Q: What are the target and the starting design?

A: The target is a bacterial PTS sugar transporter subunit IIA, and the binder is a 64-residue minibinder. Every structure and binding outcome here is computed, with nothing measured.

Q: These are the sequences.

Target: MRLSDFISKRLINLNLQAKGKKETLEELTDLLARQRIIPDREKMVNVLLERESLGSTGVGNGIAIPHTKTDLVKKITIVFGKSEKGIDFDSLDKNPVYLVFLIIAPEEAYETYLRVLARISRLLHEEKIRKGLRAAQSPRQVINLIRKEEKEAEE

Starting binder: MKEDEFTEAEKEIEEFMEELRRDMKKEAKDKTPDERKEARRFFKNLVRLLRNALKEYEEELKKK

Predicted starting complex, target first:
Amino acid sequence: MRLSDFISKRLINLNLQAKGKKETLEELTDLLARQRIIPDREKMVNVLLERESLGSTGVGNGIAIPHTKTDLVKKITIVFGKSEKGIDFDSLDKNPVYLVFLIIAPEEAYETYLRVLARISRLLHEEKIRKGLRAAQSPRQVINLIRKEEKEAEE
Amino acid sequence: MKEDEFTEAEKEIEEFMEELRRDMKKEAKDKTPDERKEARRFFKNLVRLLRNALKEYEEELKKK
């Protein structure tokens, strides 16, 4: 399994305008709605906010990994967002967030959901990857960076 | 069957956490004490995220 198989160029937003957690989830969810991946934008945002209320997914180093399981999607869906100005995402280290990976999976997709979370965590642990994602200027550059890192990890 | 899938997923996640732990130690030698503290905090947050998701999966399997 490769993360690059789950990440689509059409689900990458390199210029998030949101300044807070709710606005970020709304902006990323709007992209899903425009791509006709979810039937109900407002319901999706509410599900994500409920998950966030259990504990922030702003894990530090400018990273947030909002995630949930819901049958509002038919398959595992990953949305990547980048903010140049930074987002107040209630991060655990109390610093701004610049890179957001939104991960949504159907209720029955537990194993794949766990594997995706683990691989994203492994990817974002690498400082060179965080810097590369912040510098990326196109969705293709994002996907190529992830693909290259996955090939190197397989060695 | 579902328990076999959980065991395989749990093993894979534990292997990833061990890899993250090793990478953190390798990078620590080039870091200041403050940078090491932030790296450990970040690692702990990632591990907690993964362990919570694994526990939720285990709980769902017990309901079925």
């Amino acid at each position: 399994m490769r993360l690059s198989d789950f990440i689509s160029k059409r689900l990458i937003n390199l210029n998030l305008q949101a300044k807070g957690k709710k606005e970020t989830l709304e902006e990323l969810t709007d992209l899903l709605a425009r791509q006709r991946i979810i039937p109900d934008r407002e319901k999706m945002v509410n599900v994500l906010l409920e998950r966030e209320s259990l504990g922030s997914t702003g894990v530090g180093n400018g990273i947030a990994i909002p995630h949930t399981k819901t049958d509002l999607v038919k398959k595992i869906t990953i949305v990547f967002g980048k903010s140049e100005k930074g987002i107040d995402f209630d991060s655990l280290d109390k610093n701004p967030v610049y890179l957001v990976f939104l991960i949504i999976a159907p209720e029955e997709a537990y194993e794949t959901y766990l594997r995706v979370l683990a691989r994203i965590s492994r990817l974002l642990h690498e400082e060179k990857i965080r810097k590369g994602l912040r510098a990326a200027q196109s969705p293709r550059q994002v996907i190529n960076l992830i693909r290259k890192e996955e090939k190197e990890a397989e060695e | 069957m579902k328990e076999d899938e959980f065991t395989e997923a749990e093993k894979e996640i534990e292997e990833f956490m061990e890899e993250l732990r090793r990478d953190m130690k390798k990078e620590a030698k080039d870091k200041t004490p403050d940078e090491r503290k932030e790296a450990r905090r970040f690692f702990k947050n990632l591990v907690r995220l993964l362990r919570n998701a694994l526990k939720e999966y285990e709980e769902e399997l017990k309901k079925k």

How does the binder sit?

A: Its two helices lie against the target helix spanning Y110 to H125, and the second also reaches the target's V59 loop and the strand carrying H67. Each step is compared with the reference, the best design so far.

Q: Take L20→Q/L46→S/L49→Y. Binder L20 touches target H125, L46 touches target V59 and S121, and L49 lies on target I65, H67 and L117. How is predicted binding affected?

A: Negatively. Q20 and S46 hydrogen-bond to target H125, and Y49 to target H67 and the I65 backbone. These bonds may not repay the loss of leucine packing, since polar groups must shed water to form them.

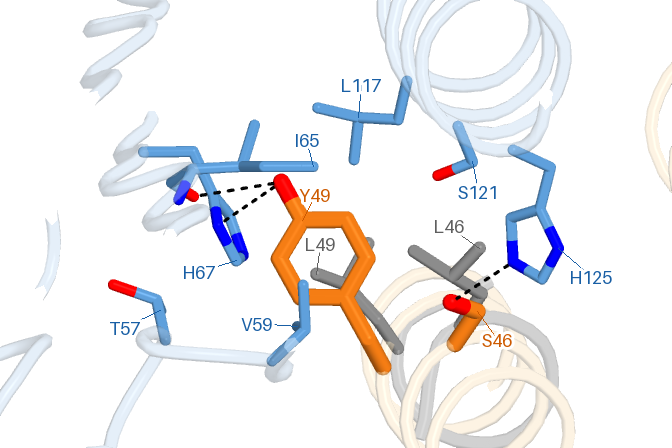
L49→Y and L46→S near target I65, H67 and H125, with old side chains gray, new ones orange and target residues blue. Only one of the repeated predictions is pictured each time, with dashes for its possible hydrogen bonds; the text follows the consensus of the predictions, so the two can differ.

Q: In L20→Q/F42→R, the leucine again starts on target H125, and the phenylalanine on target V59, G60, N61 and L124. Is the binder predicted to be stickier?

A: No, far less sticky, and it has no reliable placement on the target. Putting a charge into a largely nonpolar patch is a plausible cause, though Q20 may contribute.

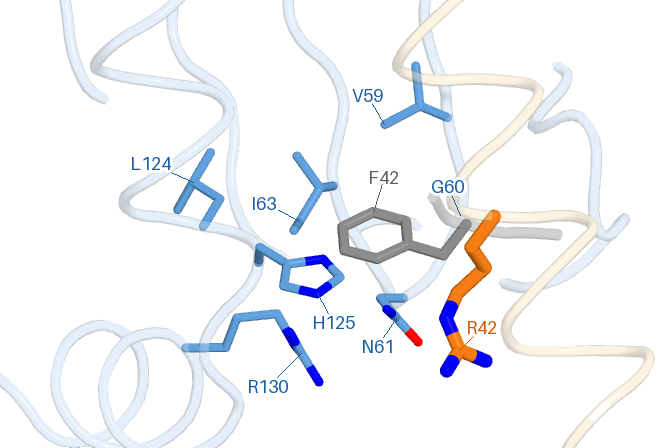
F42→R with target V59, G60, N61 and L124.

Q: L20→Y/F42→L/N45→E changes those same positions plus N45, which hydrogen-bonds to the target's V59 backbone and touches its L92. Is this a predicted downgrade?

A: No, essentially a lateral move. Y20 stays on target H125, L42 meets target V59, N61, I63 and H125, and E45 keeps only target L92. Retained packing, with a new salt bridge from binder E15 to target R122, may offset the lost hydrogen bond.

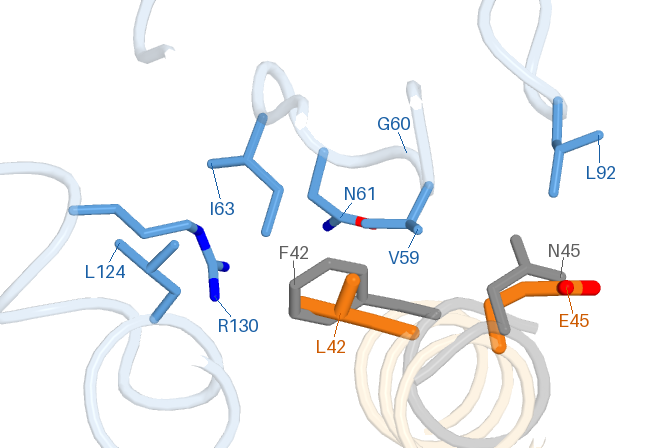
F42→L and N45→E with target V59, N61, I63 and L92.

Q: Binder E27 sits near the like-charged target E126, A53 grazes target L114 and L117, and E56 pairs with target K69. True or false: E27→L/A53→Y/E56→P changes predicted binding very little.

A: False; it deteriorates sharply, and no dependable binding position emerges. Tyrosine may be too large for the alanine's space, while proline cannot make the salt bridge and tends to disrupt helices.

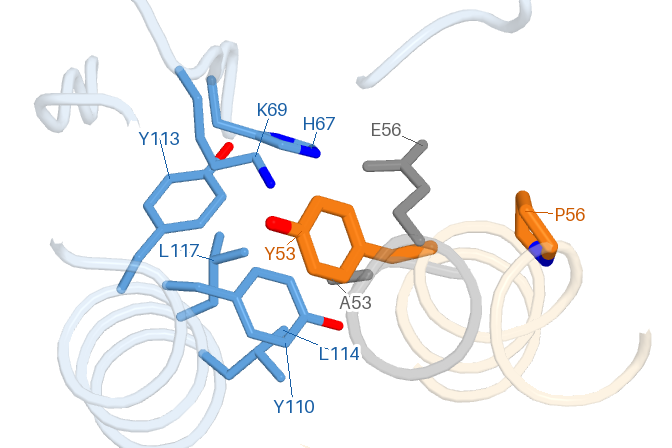
A53→Y and E56→P with target K69, L114 and L117.

Q: Binder F16 rests on target A118, while A39 and R41 make no lasting contact. What does F16→V/A39→L/R41→K do to predicted binding?

A: It improves it greatly, and this design becomes the reference. V16 touches target A118 and R122, L39 brushes target N61, and K41 stays free. Binder A9 now reaches target E111 and R115, and D23 no longer sits close to target E126. The smaller valine may let the helix settle better, but no mutation is isolated.

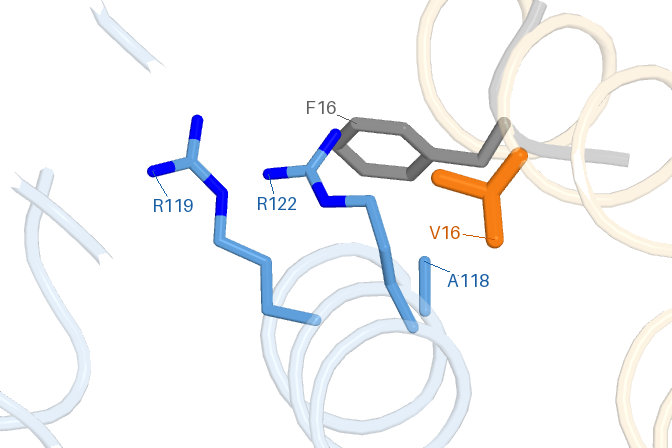
F16→V with target A118, R119 and R122.

Q: Binder F42 now covers the target's V59 loop, H125 and R130, N45 still bonds to the target's V59 backbone, and K64 is free. Should F42→L/N45→D/K64→Q make it stickier?

A: No, the prediction is much less sticky. L42 loses target G60, I63 and R130, D45 loses the hydrogen bond, and Q64 stays free. Similar changes were tolerated earlier, so the cause may be aspartate specifically, or the different fit of this reference.

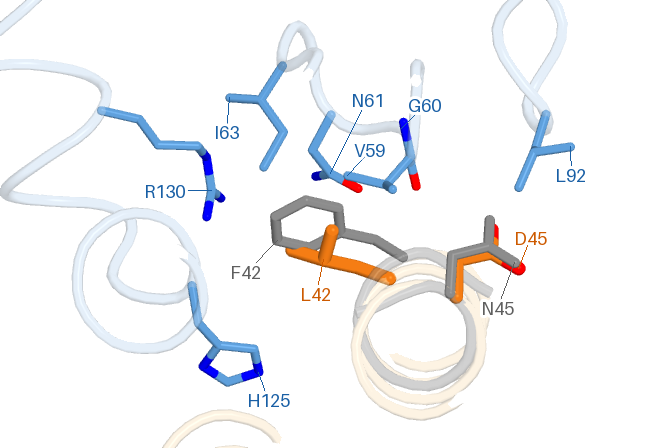
F42→L and N45→D with target V59, G60, I63 and L92.

Q: Binder I13 touches target A118, and E19 lies on target R122, near the negative E126. Should I13→A/E19→L count as a predicted downgrade?

A: No, an upgrade, and it is the new reference. L19 lies against target R122 and H125, while A13 and binder L54 both meet target L114. Leucine probably suits the nonpolar stem of the arginine and removes a charge repulsion, though the alanine may share the credit.

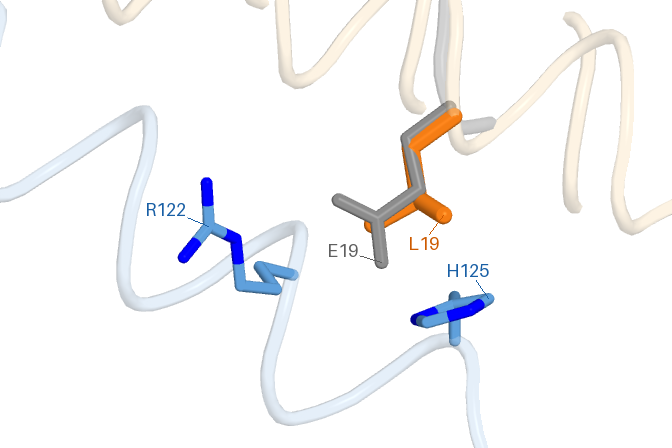
E19→L with target R122 and H125.

Q: Binder R22 and K29 have no stable target contact, and L49 lies on target I65, H67 and L117. True or false: R22→K/K29→P/L49→M barely changes predicted binding.

A: True. K22 and P29 stay clear of the target, and M49 keeps the leucine's partners, presumably because it is similarly sized and nonpolar.

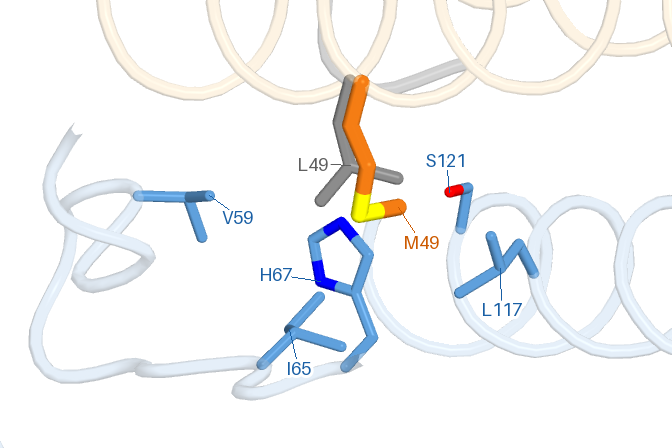
L49→M with target I65, H67 and L117.

Q: Binder E38 is near the like-charged target D93, L39 grazes target N61 and R130, and L46 touches target S121 and H125. How does predicted binding respond to E38→D/L39→Y/L46→N?

A: Very negatively. D38 skims target N95, Y39 rests on target N61, and N46 trades its partners for target V59. Together with the earlier serine, this suggests that position 46 prefers a nonpolar side chain, although neither mutation comes alone.

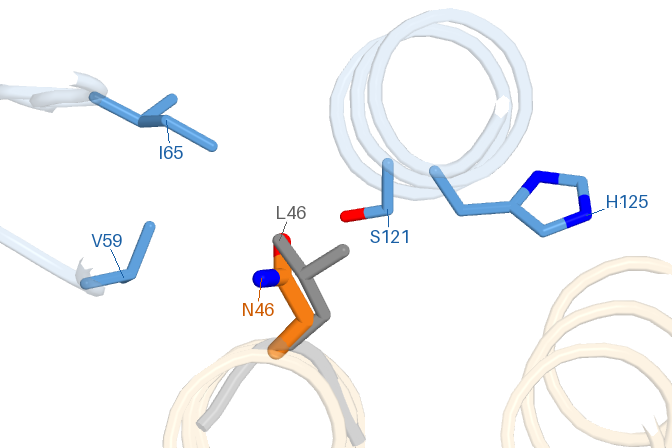
L46→N with target V59, S121 and H125.

Q: Binder E12 forms salt bridges with target R115 and R119, L49 sits on target I65, H67 and L117, and K64 now touches target Y110. Is E12→A/L49→A/K64→Q expected to be stickier?

A: No, far less sticky. Both alanines make only glancing contact, and Q64 leaves the target. Losing the salt bridges and the bulk at 49 together probably explains much of this.

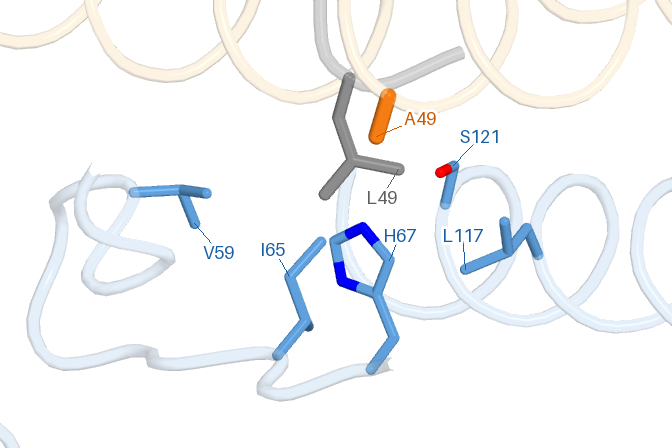
L49→A with target I65, H67 and L117.

Q: E27→G/L49→M changes that leucine and E27, which bonds to the backbone of target E127 but lies near its negative side chain. Does the prediction make this a downgrade?

A: No, it comes out about level. G27 loses contact and M49 keeps the usual partners. The lost bond and the relieved repulsion may cancel.

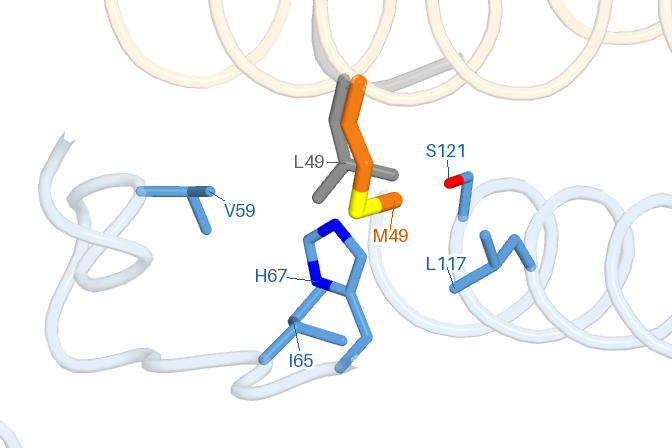
L49→M with target V59, I65, H67 and L117.

Q: Binder M24 and R48 make no sustained contact, and L49 sits as before. True or false: M24→I/R48→K/L49→M leaves predicted binding much the same.

A: True. I24 and K48 remain off the interface, where conservative swaps probably matter little, and M49 again covers target I65, H67 and L117.

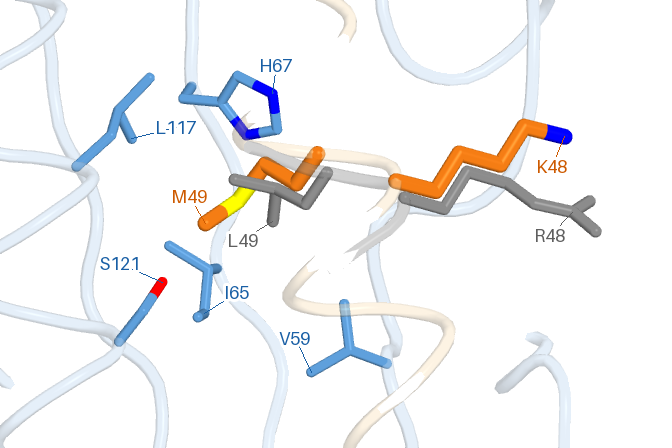
L49→M and R48→K with target I65, H67 and L117.

Q: R22→K/A28→D/K29→P changes binder residues that have no regular target partner. How is predicted binding affected?

A: It isn't, really. K22 and P29 stay free. D28 comes near the like-charged target E127, but binder E27 loses its own proximity to that charge, perhaps balancing it.

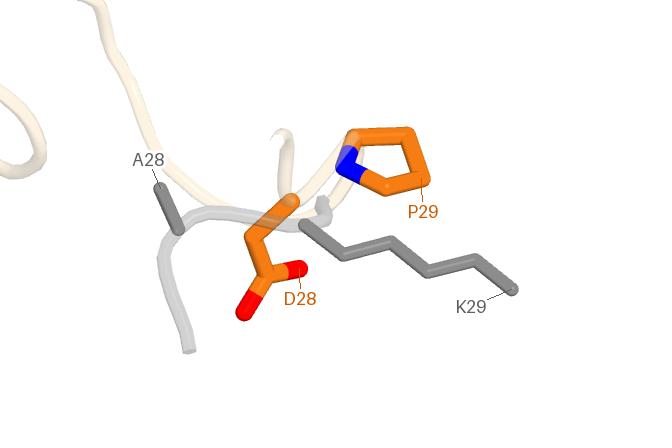
A28→D and K29→P, with no target residue close enough to draw.

Q: Binder E12 pairs with target R115 and R119, E38 is near target D93, and E56 pairs with target K69. Is E12→W/E38→L/E56→D modelled as stickier?

A: No, much less sticky. W12 lies across target R115, A118 and R119, L38 only brushes target D93 and N95, and D56 touches target Y110. The salt bridges at 12 and 56 are gone, and the new packing apparently cannot replace them.

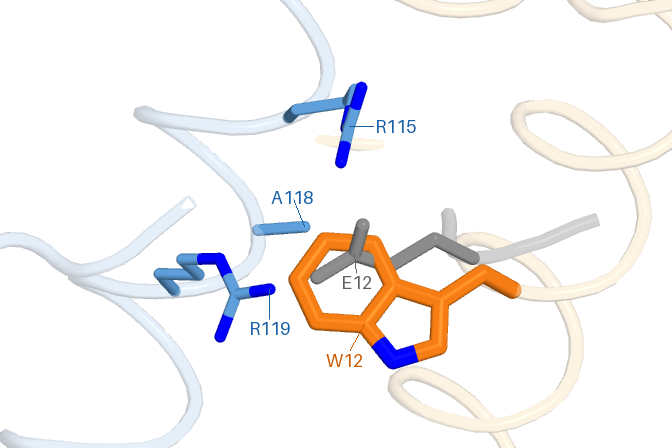
E12→W with target R115, A118 and R119.

Q: R36→Q/L49→M changes an arginine with no lasting target contact and the leucine on target I65, H67 and L117. Is it a step down in the predictions?

A: No, a sideways move. Q36 stays unengaged and M49 keeps those partners, so the interface presumably changes too little to matter.

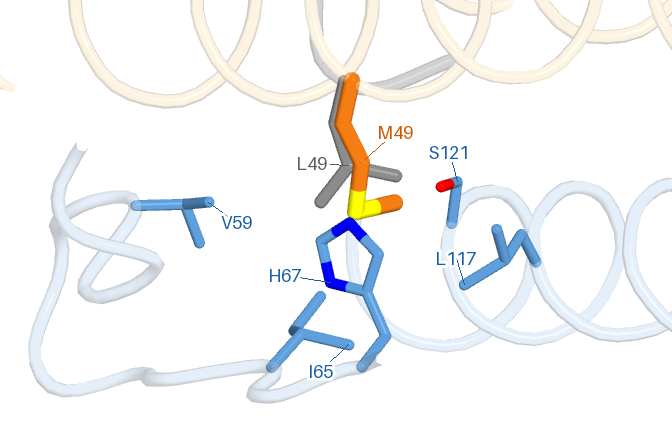
L49→M with target I65, H67, L117 and S121.

Q: E12→A/E27→G changes the glutamate paired with target R115 and R119 and the one bonded to the target's E127 backbone. True or false: predicted binding changes very little.

A: False; it deteriorates. A12 only grazes target R115 and A118, and G27 has no partner. Since E27→G was tolerated alongside L49→M, the lost salt bridges are the likelier cause.

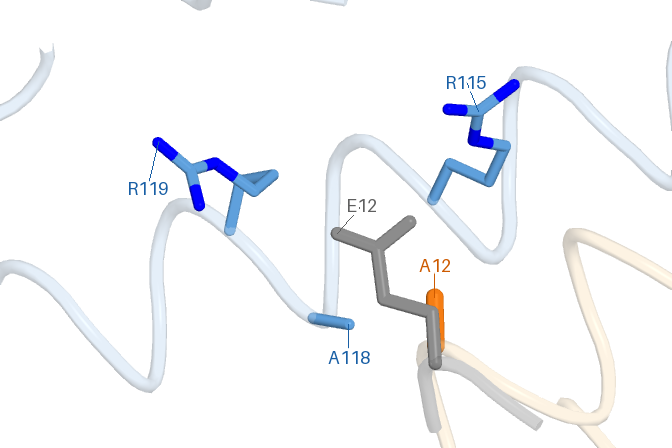
E12→A with target R115, A118 and R119.

Q: Binder N45 bonds to the target's V59 backbone, and L50 lies on target L117, A118 and S121. What is the predicted effect of N45→D/L50→E?

A: Strongly negative. D45 still touches target V59 and L92 but loses the bond. E50 bonds to the target's A118 backbone while giving up L117 and S121. A charge on this mostly nonpolar surface is probably costly, and the aspartate may add to the damage.

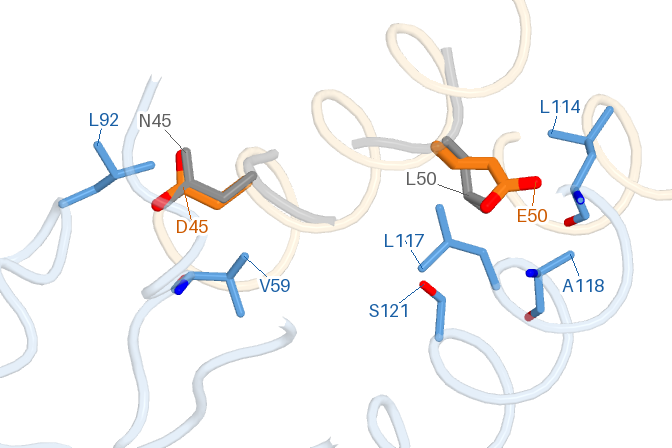
L50→E and N45→D with target V59, L92, L117 and A118.

Q: Binder L49 has its usual partners, and E58 and K62 have none. Does L49→M/E58→Q/K62→A make the modelled binder stickier?

A: No, about equally sticky. M49 holds target I65, H67 and L117, and Q58 and A62 stay off the interface, which likely explains the small effect.

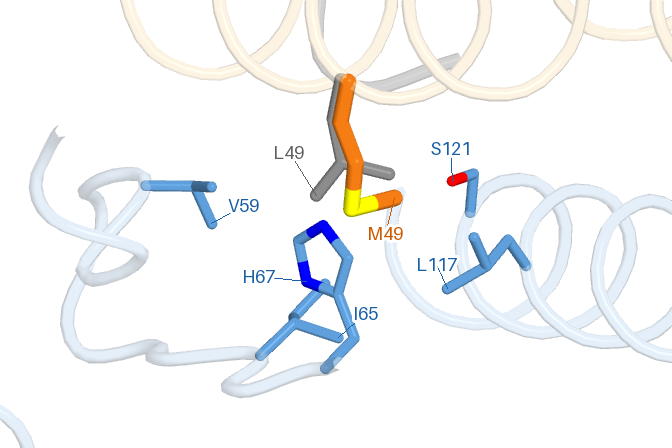
L49→M with target I65, H67 and L117.

Q: Which design comes out best overall?

A: The one carrying F16→V/A39→L/R41→K and I13→A/E19→L. It is predicted to bind far better than the start, with a confidently modelled interface.

Final binder: MKEDEFTEAEKEAEEVMELLRRDMKKEAKDKTPDERKELRKFFKNLVRLLRNALKEYEEELKKK

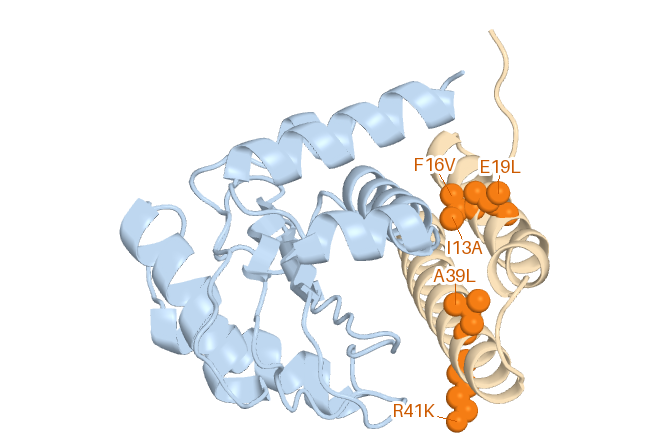
The final complex, with the target pale blue, the binder pale orange and side chains that differ from the start as orange spheres.

Q: What does this target want from a binder?

A: The predictions favor a nonpolar center, though the grouped mutations make each position's role an inference. On the binder's second helix, that means F42 against the target's V59 loop, leucines at 46 and 50 against the target helix from L117 to H125, and leucine or methionine at 49 over target I65, H67 and L117. On the first helix, they favor compact A13 and V16 against target L114 and A118, with L19 and L20 around target R122 and H125.

Around that center, they favor binder E12 paired with target R115 and R119, probably E56 paired with target K69, and N45 bonded to the target's V59 backbone, although one design does without that bond. Positions off the interface, such as 22, 29, 36 and 58, tolerate change without gain.

The predictions argue against removing the charge at 12, placing polar or charged side chains at 42, 46 or 50, and using aspartate at 45 or alanine at 49. Glutamine at 20 or 64, tyrosine at 49 or 53, and proline at 56 appear only in designs predicted to bind worse, so they also call for caution.